# A minibinder for ribosomal protein L29

The surface covered by this binder was helical, with exposed hydrophobic and aromatic side chains bordered by charged ones. It belonged to the target, 50S ribosomal protein L29 from Thermogemmatispora. All structures were computed, and so was every verdict on binding; nothing was measured.

Target sequence: MYESEIARLRKRLEDEYEAARRGLTGLAAGAAQHRFITARIRNMERCHKRLAQLVGEERATAIALEVWRAR

Starting binder, 76 residues: VTAEEISKFTPDEIVAEAKSLKERKKKIPPSPNLDTLLYLVGWMVDDGSYKKPDGRRLVKLLLRLILQQIEEAEAQ

The predicted pose of the binder on its target:
């Protein structure tokens, strides 16, 4: 049961990071970019926290490191 | 510094390590992914979220990934 939520959270971490990367290079500097990037960061915080609740801190950290290395 | 040490960092240590890694990055080939990671760390320092439990957890993770990529590049 947790396996599908873990897969969803893993995908979400990947998508939020990619969105942040695109926003840093594709949005004009200013309030809109700031709001966008801040939101991406808060979502990454939430996703990693939820993963840690499901699988423990060490495993959640390993998942995030794997996802963000893969690009 | 090691990944285990980063896991125990105080907020002051986070800021100090971010500065150190930024300086080390200057000595390796340009990396857009590394630029992104350091930018996100700087963002979290600037808005203070690195001091909060959820933000501190994320910024430590970002620092570990930055360190890993810098060490890989330095070994080339």
């Amino acid at each position: 049961m947790y396996e599908s939520e873990i897969a969803r959270l893993r995908k979400r971490l990947e998508d939020e990071y990619e969105a942040a990367r695109r926003g840093l290079t594709g949005l004009a500097a200013g309030a809109a970019q700031h709001r966008f990037i801040t939101a991406r960061i808060r979502n990454m915080e939430r996703c990693h926290k939820r993963l840690a609740q499901l699988v423990g801190e060490e495993r959640a950290t390993a998942i995030a490191l794997e996802v963000w290395r893969a690009r | 510094v090691t990944a285990e040490e980063i896991s125990k960092f105080t907020p002051d240590e986070i800021v100090a390590e971010a500065k150190s890694l930024k300086e080390r990055k200057k000595k390796i080939p340009p990396s857009p992914n590394l630029d992104t990671l350091l930018y996100l760390v700087g963002w979290m320092v600037d808005d203070g979220s690195y001091k909060k439990p959820d933000g501190r957890r994320l910024v430590k993770l970002l620092l570990r990934l930055i360190l890993q990529q810098i060490e890989e590049a330095e070994a080339q």

The binder's third helix lay across target Y17, L24, I37 and I41, while its fourth covered target M44, H48, L65 and W68. Each mutant was made from the running best, initially this starting design, and compared with it.

1. We begin with E72V, on the binder's fourth helix, where the glutamate formed a salt bridge with target R69. The bottom line on E72V was that predicted binding was unaffected. Valine made no lasting contact with the target, which suggested that the bridge contributed little. The running best kept E72.

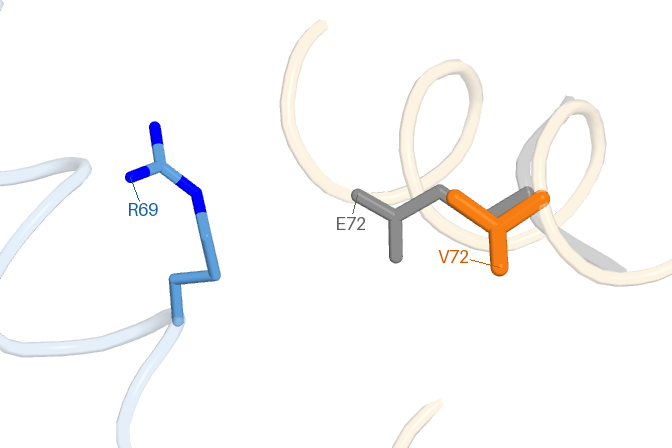
E72V beside target R69, with the old side chain in gray, the new one in orange and the target residue in blue. Only one of the repeated predictions is pictured each time, with dashes for its possible hydrogen bonds; the discussion ignores those that don't recur across predictions.

2. R64L+E72D altered two fourth-helix residues: R64, which rested against target L65, and E72, the partner of target R69. What the pair produced was far weaker predicted binding, and both changes were dropped. Leucine still touched target L65, but the shorter aspartate lost the bridge. Since E72V had lost it harmlessly, suspicion fell on removing the arginine, although R64L was never tested alone.

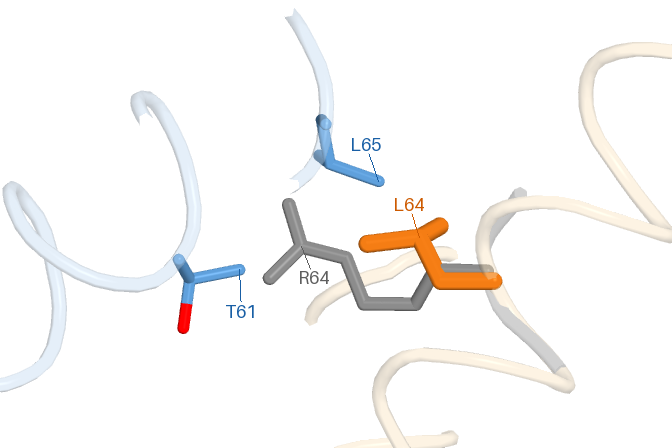
R64L, with target T61 and L65.

3. L61Q put a polar amide in the middle of the fourth helix, where leucine touched target H48, T61, A64, L65 and W68. When it was introduced, the modelled complex was weaker, so leucine stayed. Glutamine reached only target H48 and T61, hydrogen bonding to the latter. That bond probably could not repay the lost hydrophobic contact and the cost of partly burying an amide.

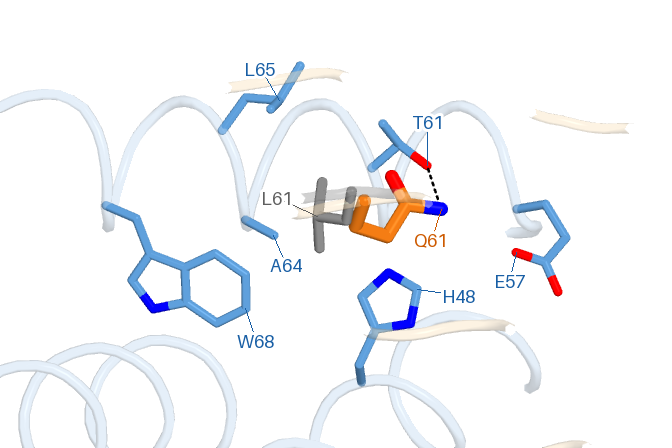
L61Q among target H48, E57, T61, A64, L65 and W68.

4. T10N+W43H paired a loop position that had no steady target contact with a third-helix tryptophan, which lay against target L24, H34, I37 and I41 and hydrogen bonded to target T38. The binder bearing both was predicted to stick better than the running best, and took its place. Histidine kept all those contacts except L24, binder Y39 gained contact with target I37, and binder N10 stayed off the interface. The smaller ring may have let the helix settle more comfortably, but the two changes were not separated.

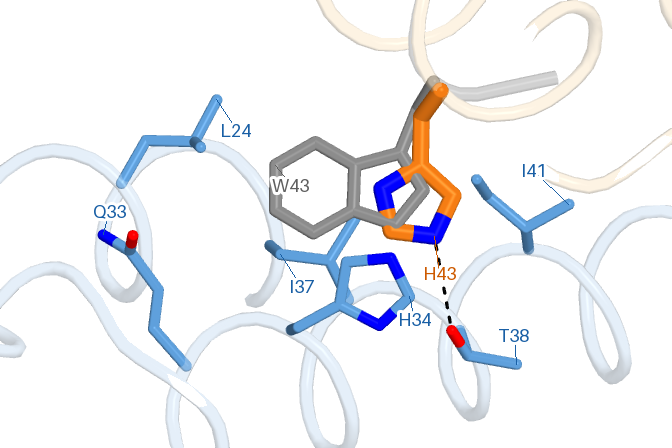
W43H, with target L24, H34, I37, T38 and I41.

5. V1R changed the binder's first residue, whose link to target T61 was a backbone hydrogen bond. The verdict on V1R was essentially unchanged predicted binding, and valine remained. Arginine found no stable partner, so the bond at this presumably mobile chain end seemed dispensable.

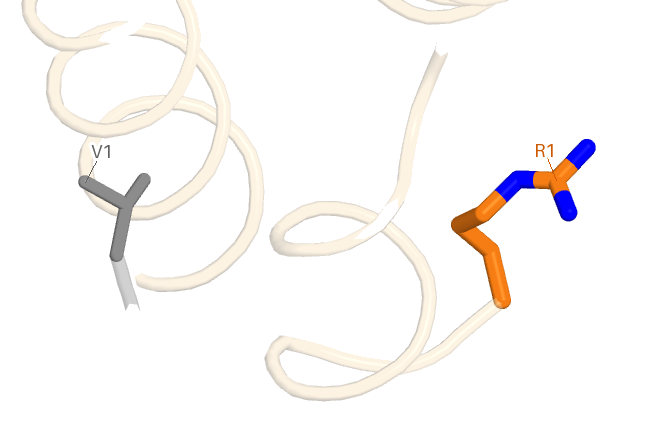
V1R, with the old binder laid onto the new pose and no target residue near enough to draw.

6. L65A trimmed a fourth-helix leucine that sat against the target's own L65, W68 and R69. What it produced was tighter computed binding, and it was carried forward. Alanine only grazed target L65 and W68, and binder L61 lost touch with target L65. However, binder L37 now met target W68, and binder N33 hydrogen bonded to that tryptophan's backbone. The binder seemed to have reseated around W68, with a benefit that outweighed bringing its D54 near the like charge of target E45.

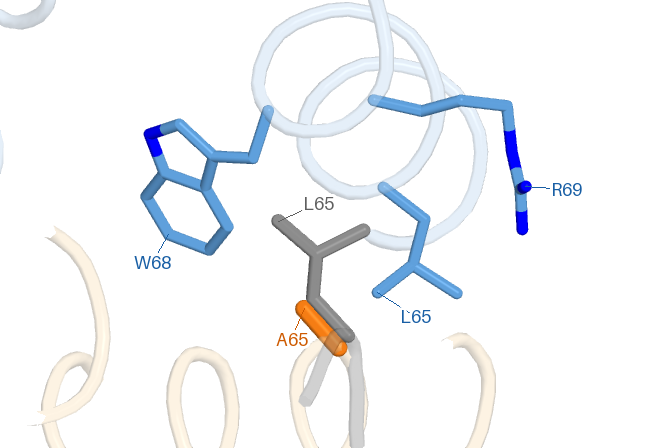
L65A, facing target L65, W68 and R69.

7. Q68H replaced a fourth-helix glutamine that hydrogen bonded to target R69. With histidine introduced, the predicted complex was about as tight as before, and glutamine was retained. The ring lost the bond and merely brushed target L65, another hint that individual polar links to R69 mattered little.

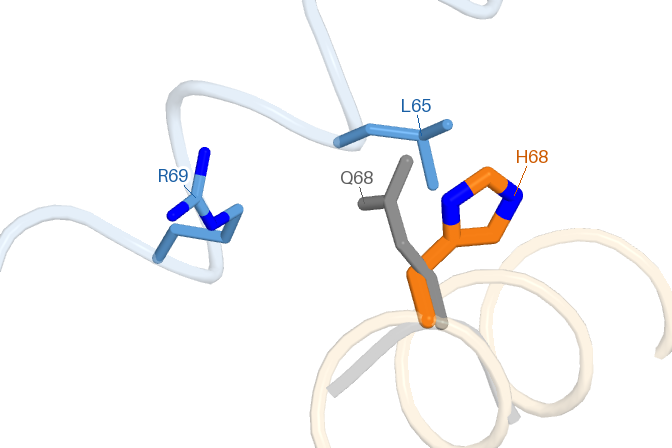
Q68H near target L65 and R69.

8. T36I exchanged a third-helix threonine, lying against target Y17 and R21, for a more hydrophobic branched residue. This mutant was expected to stick about as well as the running best, and was set aside. Isoleucine touched the same pair, while a backbone hydrogen bond between binder N33 and target Y17 disappeared. Extra hydrophobic surface apparently bought no net advantage here.

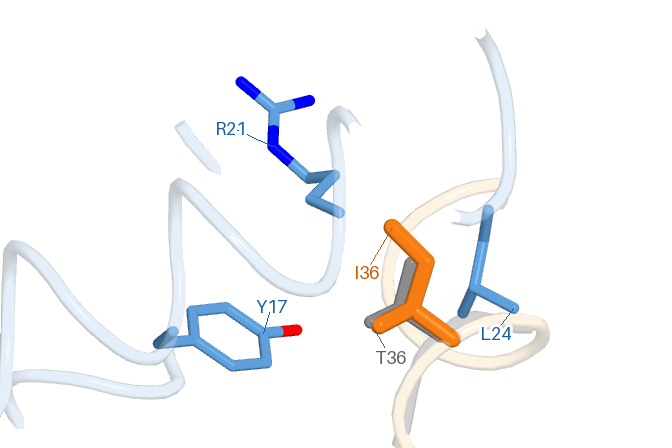
T36I, with target Y17, R21 and L24.

9. L61A shortened the fourth-helix leucine that by now touched target H48, T61 and W68. The bottom line was improved predicted binding, and L61A joined the running best. Alanine touched only target W68, but binder M44 reached target E45, binder L58 reached target H48, and binder R64 formed a salt bridge with target E58. The bridge from binder R57 to target E57 was lost, as were backbone hydrogen bonds involving binder V1 and N33. A small nonpolar residue plausibly let its neighbors fit better without burying a polar group, as glutamine may have done, though glutamine was tested in an earlier background.

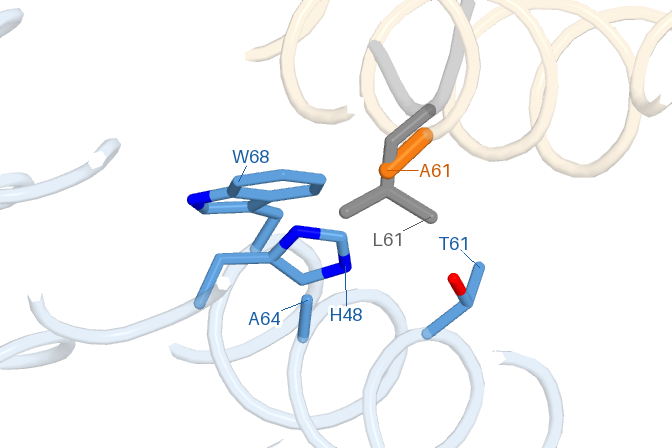
L61A among target H48, T61, A64 and W68.

10. H43M replaced the third-helix histidine that touched target H34, I37 and I41 and hydrogen bonded to target T38. What it yielded in the model was practically unaltered binding, so histidine stayed. Methionine nestled against all of these residues without the hydrogen bond. Binder T36 gained target L24, while binder Y39 lost target I37. A flexible nonpolar chain could apparently stand in for the polar ring.

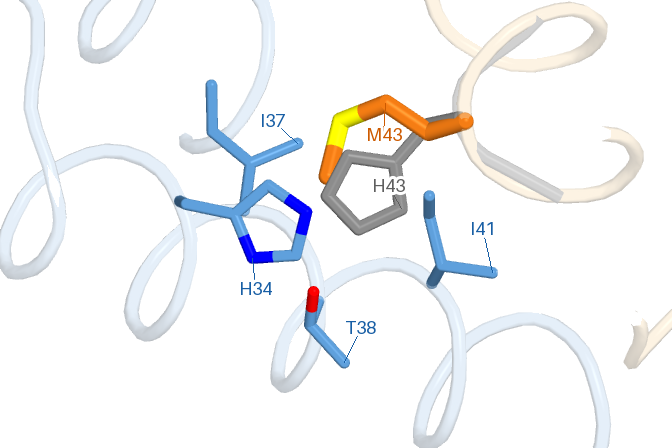
H43M, with target H34, I37, T38 and I41.

11. A65R placed a long, charged side chain where the binder's alanine rested on target L65 and W68. When it went in, the complex was computed to be about equally tight, and alanine was kept. Arginine preserved those contacts and hydrogen bonded to the backbone of target W68, as binder Q69 ceased to. It also lay against the like-charged target R69, so gains and costs may have cancelled. Size alone, then, seemed not to explain alanine's advantage over leucine.

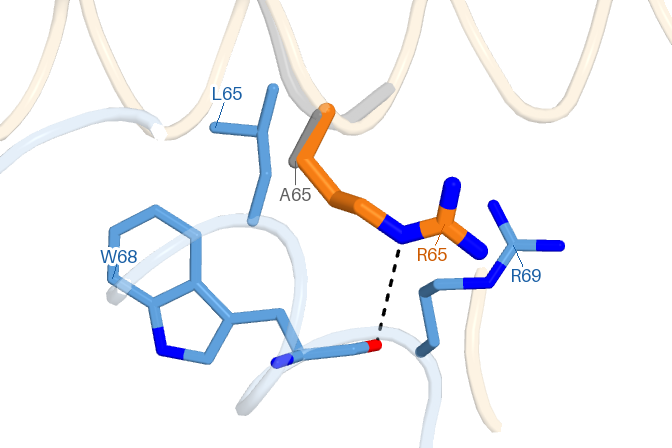
A65R beside target L65, W68 and R69.

12. A65S added a hydroxyl to that same alanine next to target L65 and W68. The binder bearing serine was predicted to hold on about as well as the running best, which stood. Both contacts survived, though binder R57 slipped off target K49. Serine was probably similar enough to alanine to sit the same way.

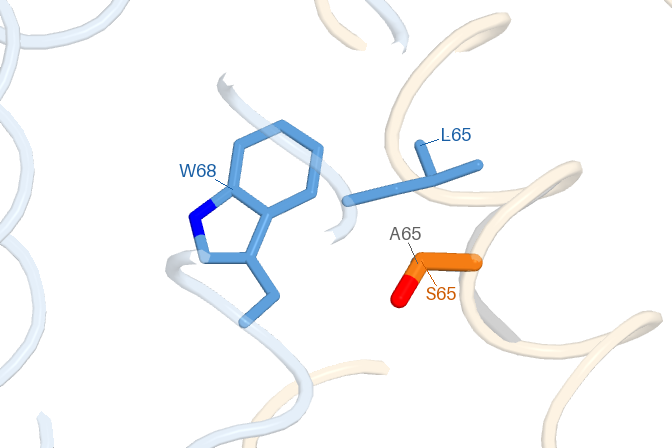
A65S, with target L65 and W68.

13. L58R+A61H changed neighboring turns of the fourth helix, where L58 lay against target M44, E45, H48 and W68, and A61 against W68. The upshot was far poorer predicted binding, and neither change was kept. Arginine retained only target E45, while histidine touched target H48, T61 and W68 and hydrogen bonded to target E57. Binder R57 gained salt bridges, but binder D47 lost its bridge to target R42. Charge in a hydrophobic patch and renewed bulk at position 61 were both plausible causes, and this mutant could not distinguish them.

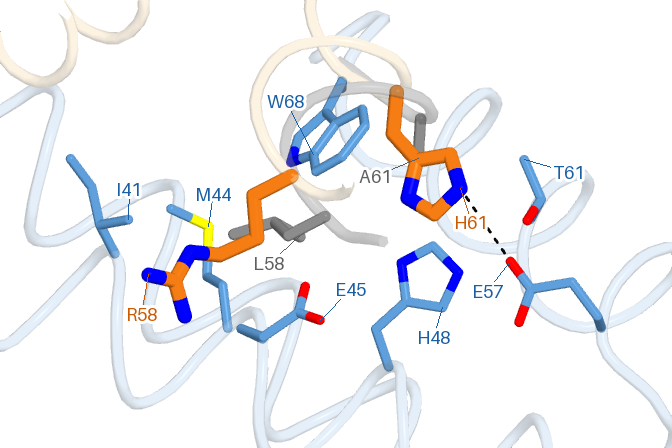
L58R+A61H among target I41, M44, E45, H48, E57, T61 and W68.

14. D54E lengthened a fourth-helix aspartate that touched target E45 and formed a salt bridge with target K49. What came of it was much the same computed binding, so aspartate remained. Glutamate kept these interactions, although binder R57 lost contact with K49. The flexible lysine could presumably accommodate either acid.

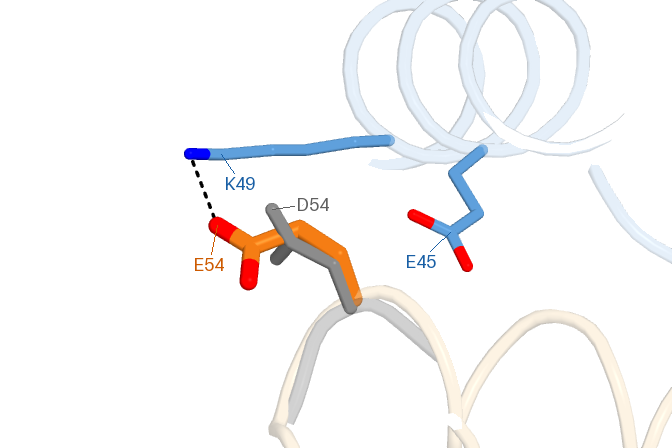
D54E, with target E45 and K49.

15. T36I returned, now alongside L61A, with the threonine still against target Y17 and R21. Once it was introduced, the modelled complex was no tighter or weaker to speak of, and threonine stayed. Isoleucine kept the same partners, and binder R57 again left target K49. The site appeared indifferent to added hydrophobicity in either background.

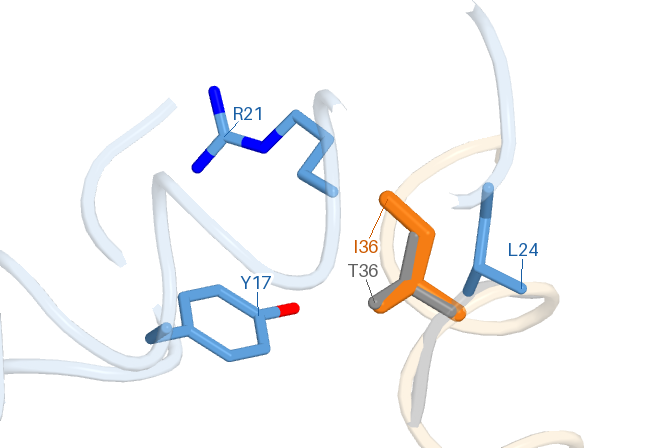
T36I beside target Y17, R21 and L24.

16. T36D put a negative charge at that same binder position against target Y17 and R21. The binder carrying it was predicted to stick about as well as the running best, and did not replace it. Aspartate formed a salt bridge with target R21 and traded target Y17 for L24, while binder N33 also engaged R21. Binder Y39, M44 and R57 each lost a contact, which may have offset these gains.

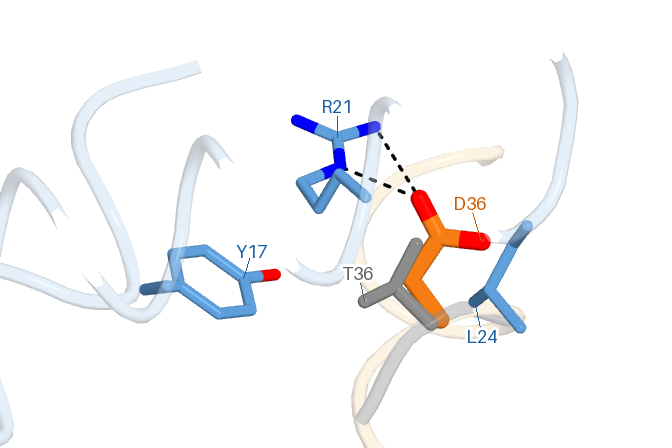
T36D, with target Y17, R21 and L24.

The overall best carried T10N+W43H+L61A+L65A. Its predicted binding was far better than that of the starting design, and its interface was modelled with confidence.

Final binder: VTAEEISKFNPDEIVAEAKSLKERKKKIPPSPNLDTLLYLVGHMVDDGSYKKPDGRRLVKALLRAILQQIEEAEAQ

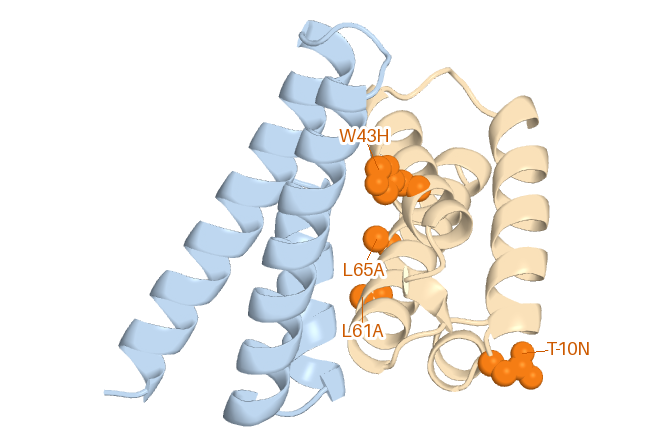
The whole final complex, with the target in pale blue, the binder in pale orange and side chains that differ from the start as orange spheres.

So what did this target want? The predictions favored a hydrophobic center, with binder L37, L40 and M44 along target Y17 and I41, and binder L58 and L62 against target W68. Of these, only L58 was varied, and never alone. Beside that center they favored alanine at binder position 61, and alanine over leucine at 65, where serine and arginine served equally well. At binder position 43, histidine or methionine suited the patch around target I37 and T38.

Around the edge, the best design paired binder D47, D54 and R64 with target R42, K49 and E58, respectively, while binder positions 1, 36, 68 and 72 tolerated the single changes tried. The things to avoid were glutamine at binder position 61 and, above all, L58R+A61H and R64L+E72D. Overall, the predictions favored side chains that let both helices sit well on the target, even when those side chains touched less of it themselves.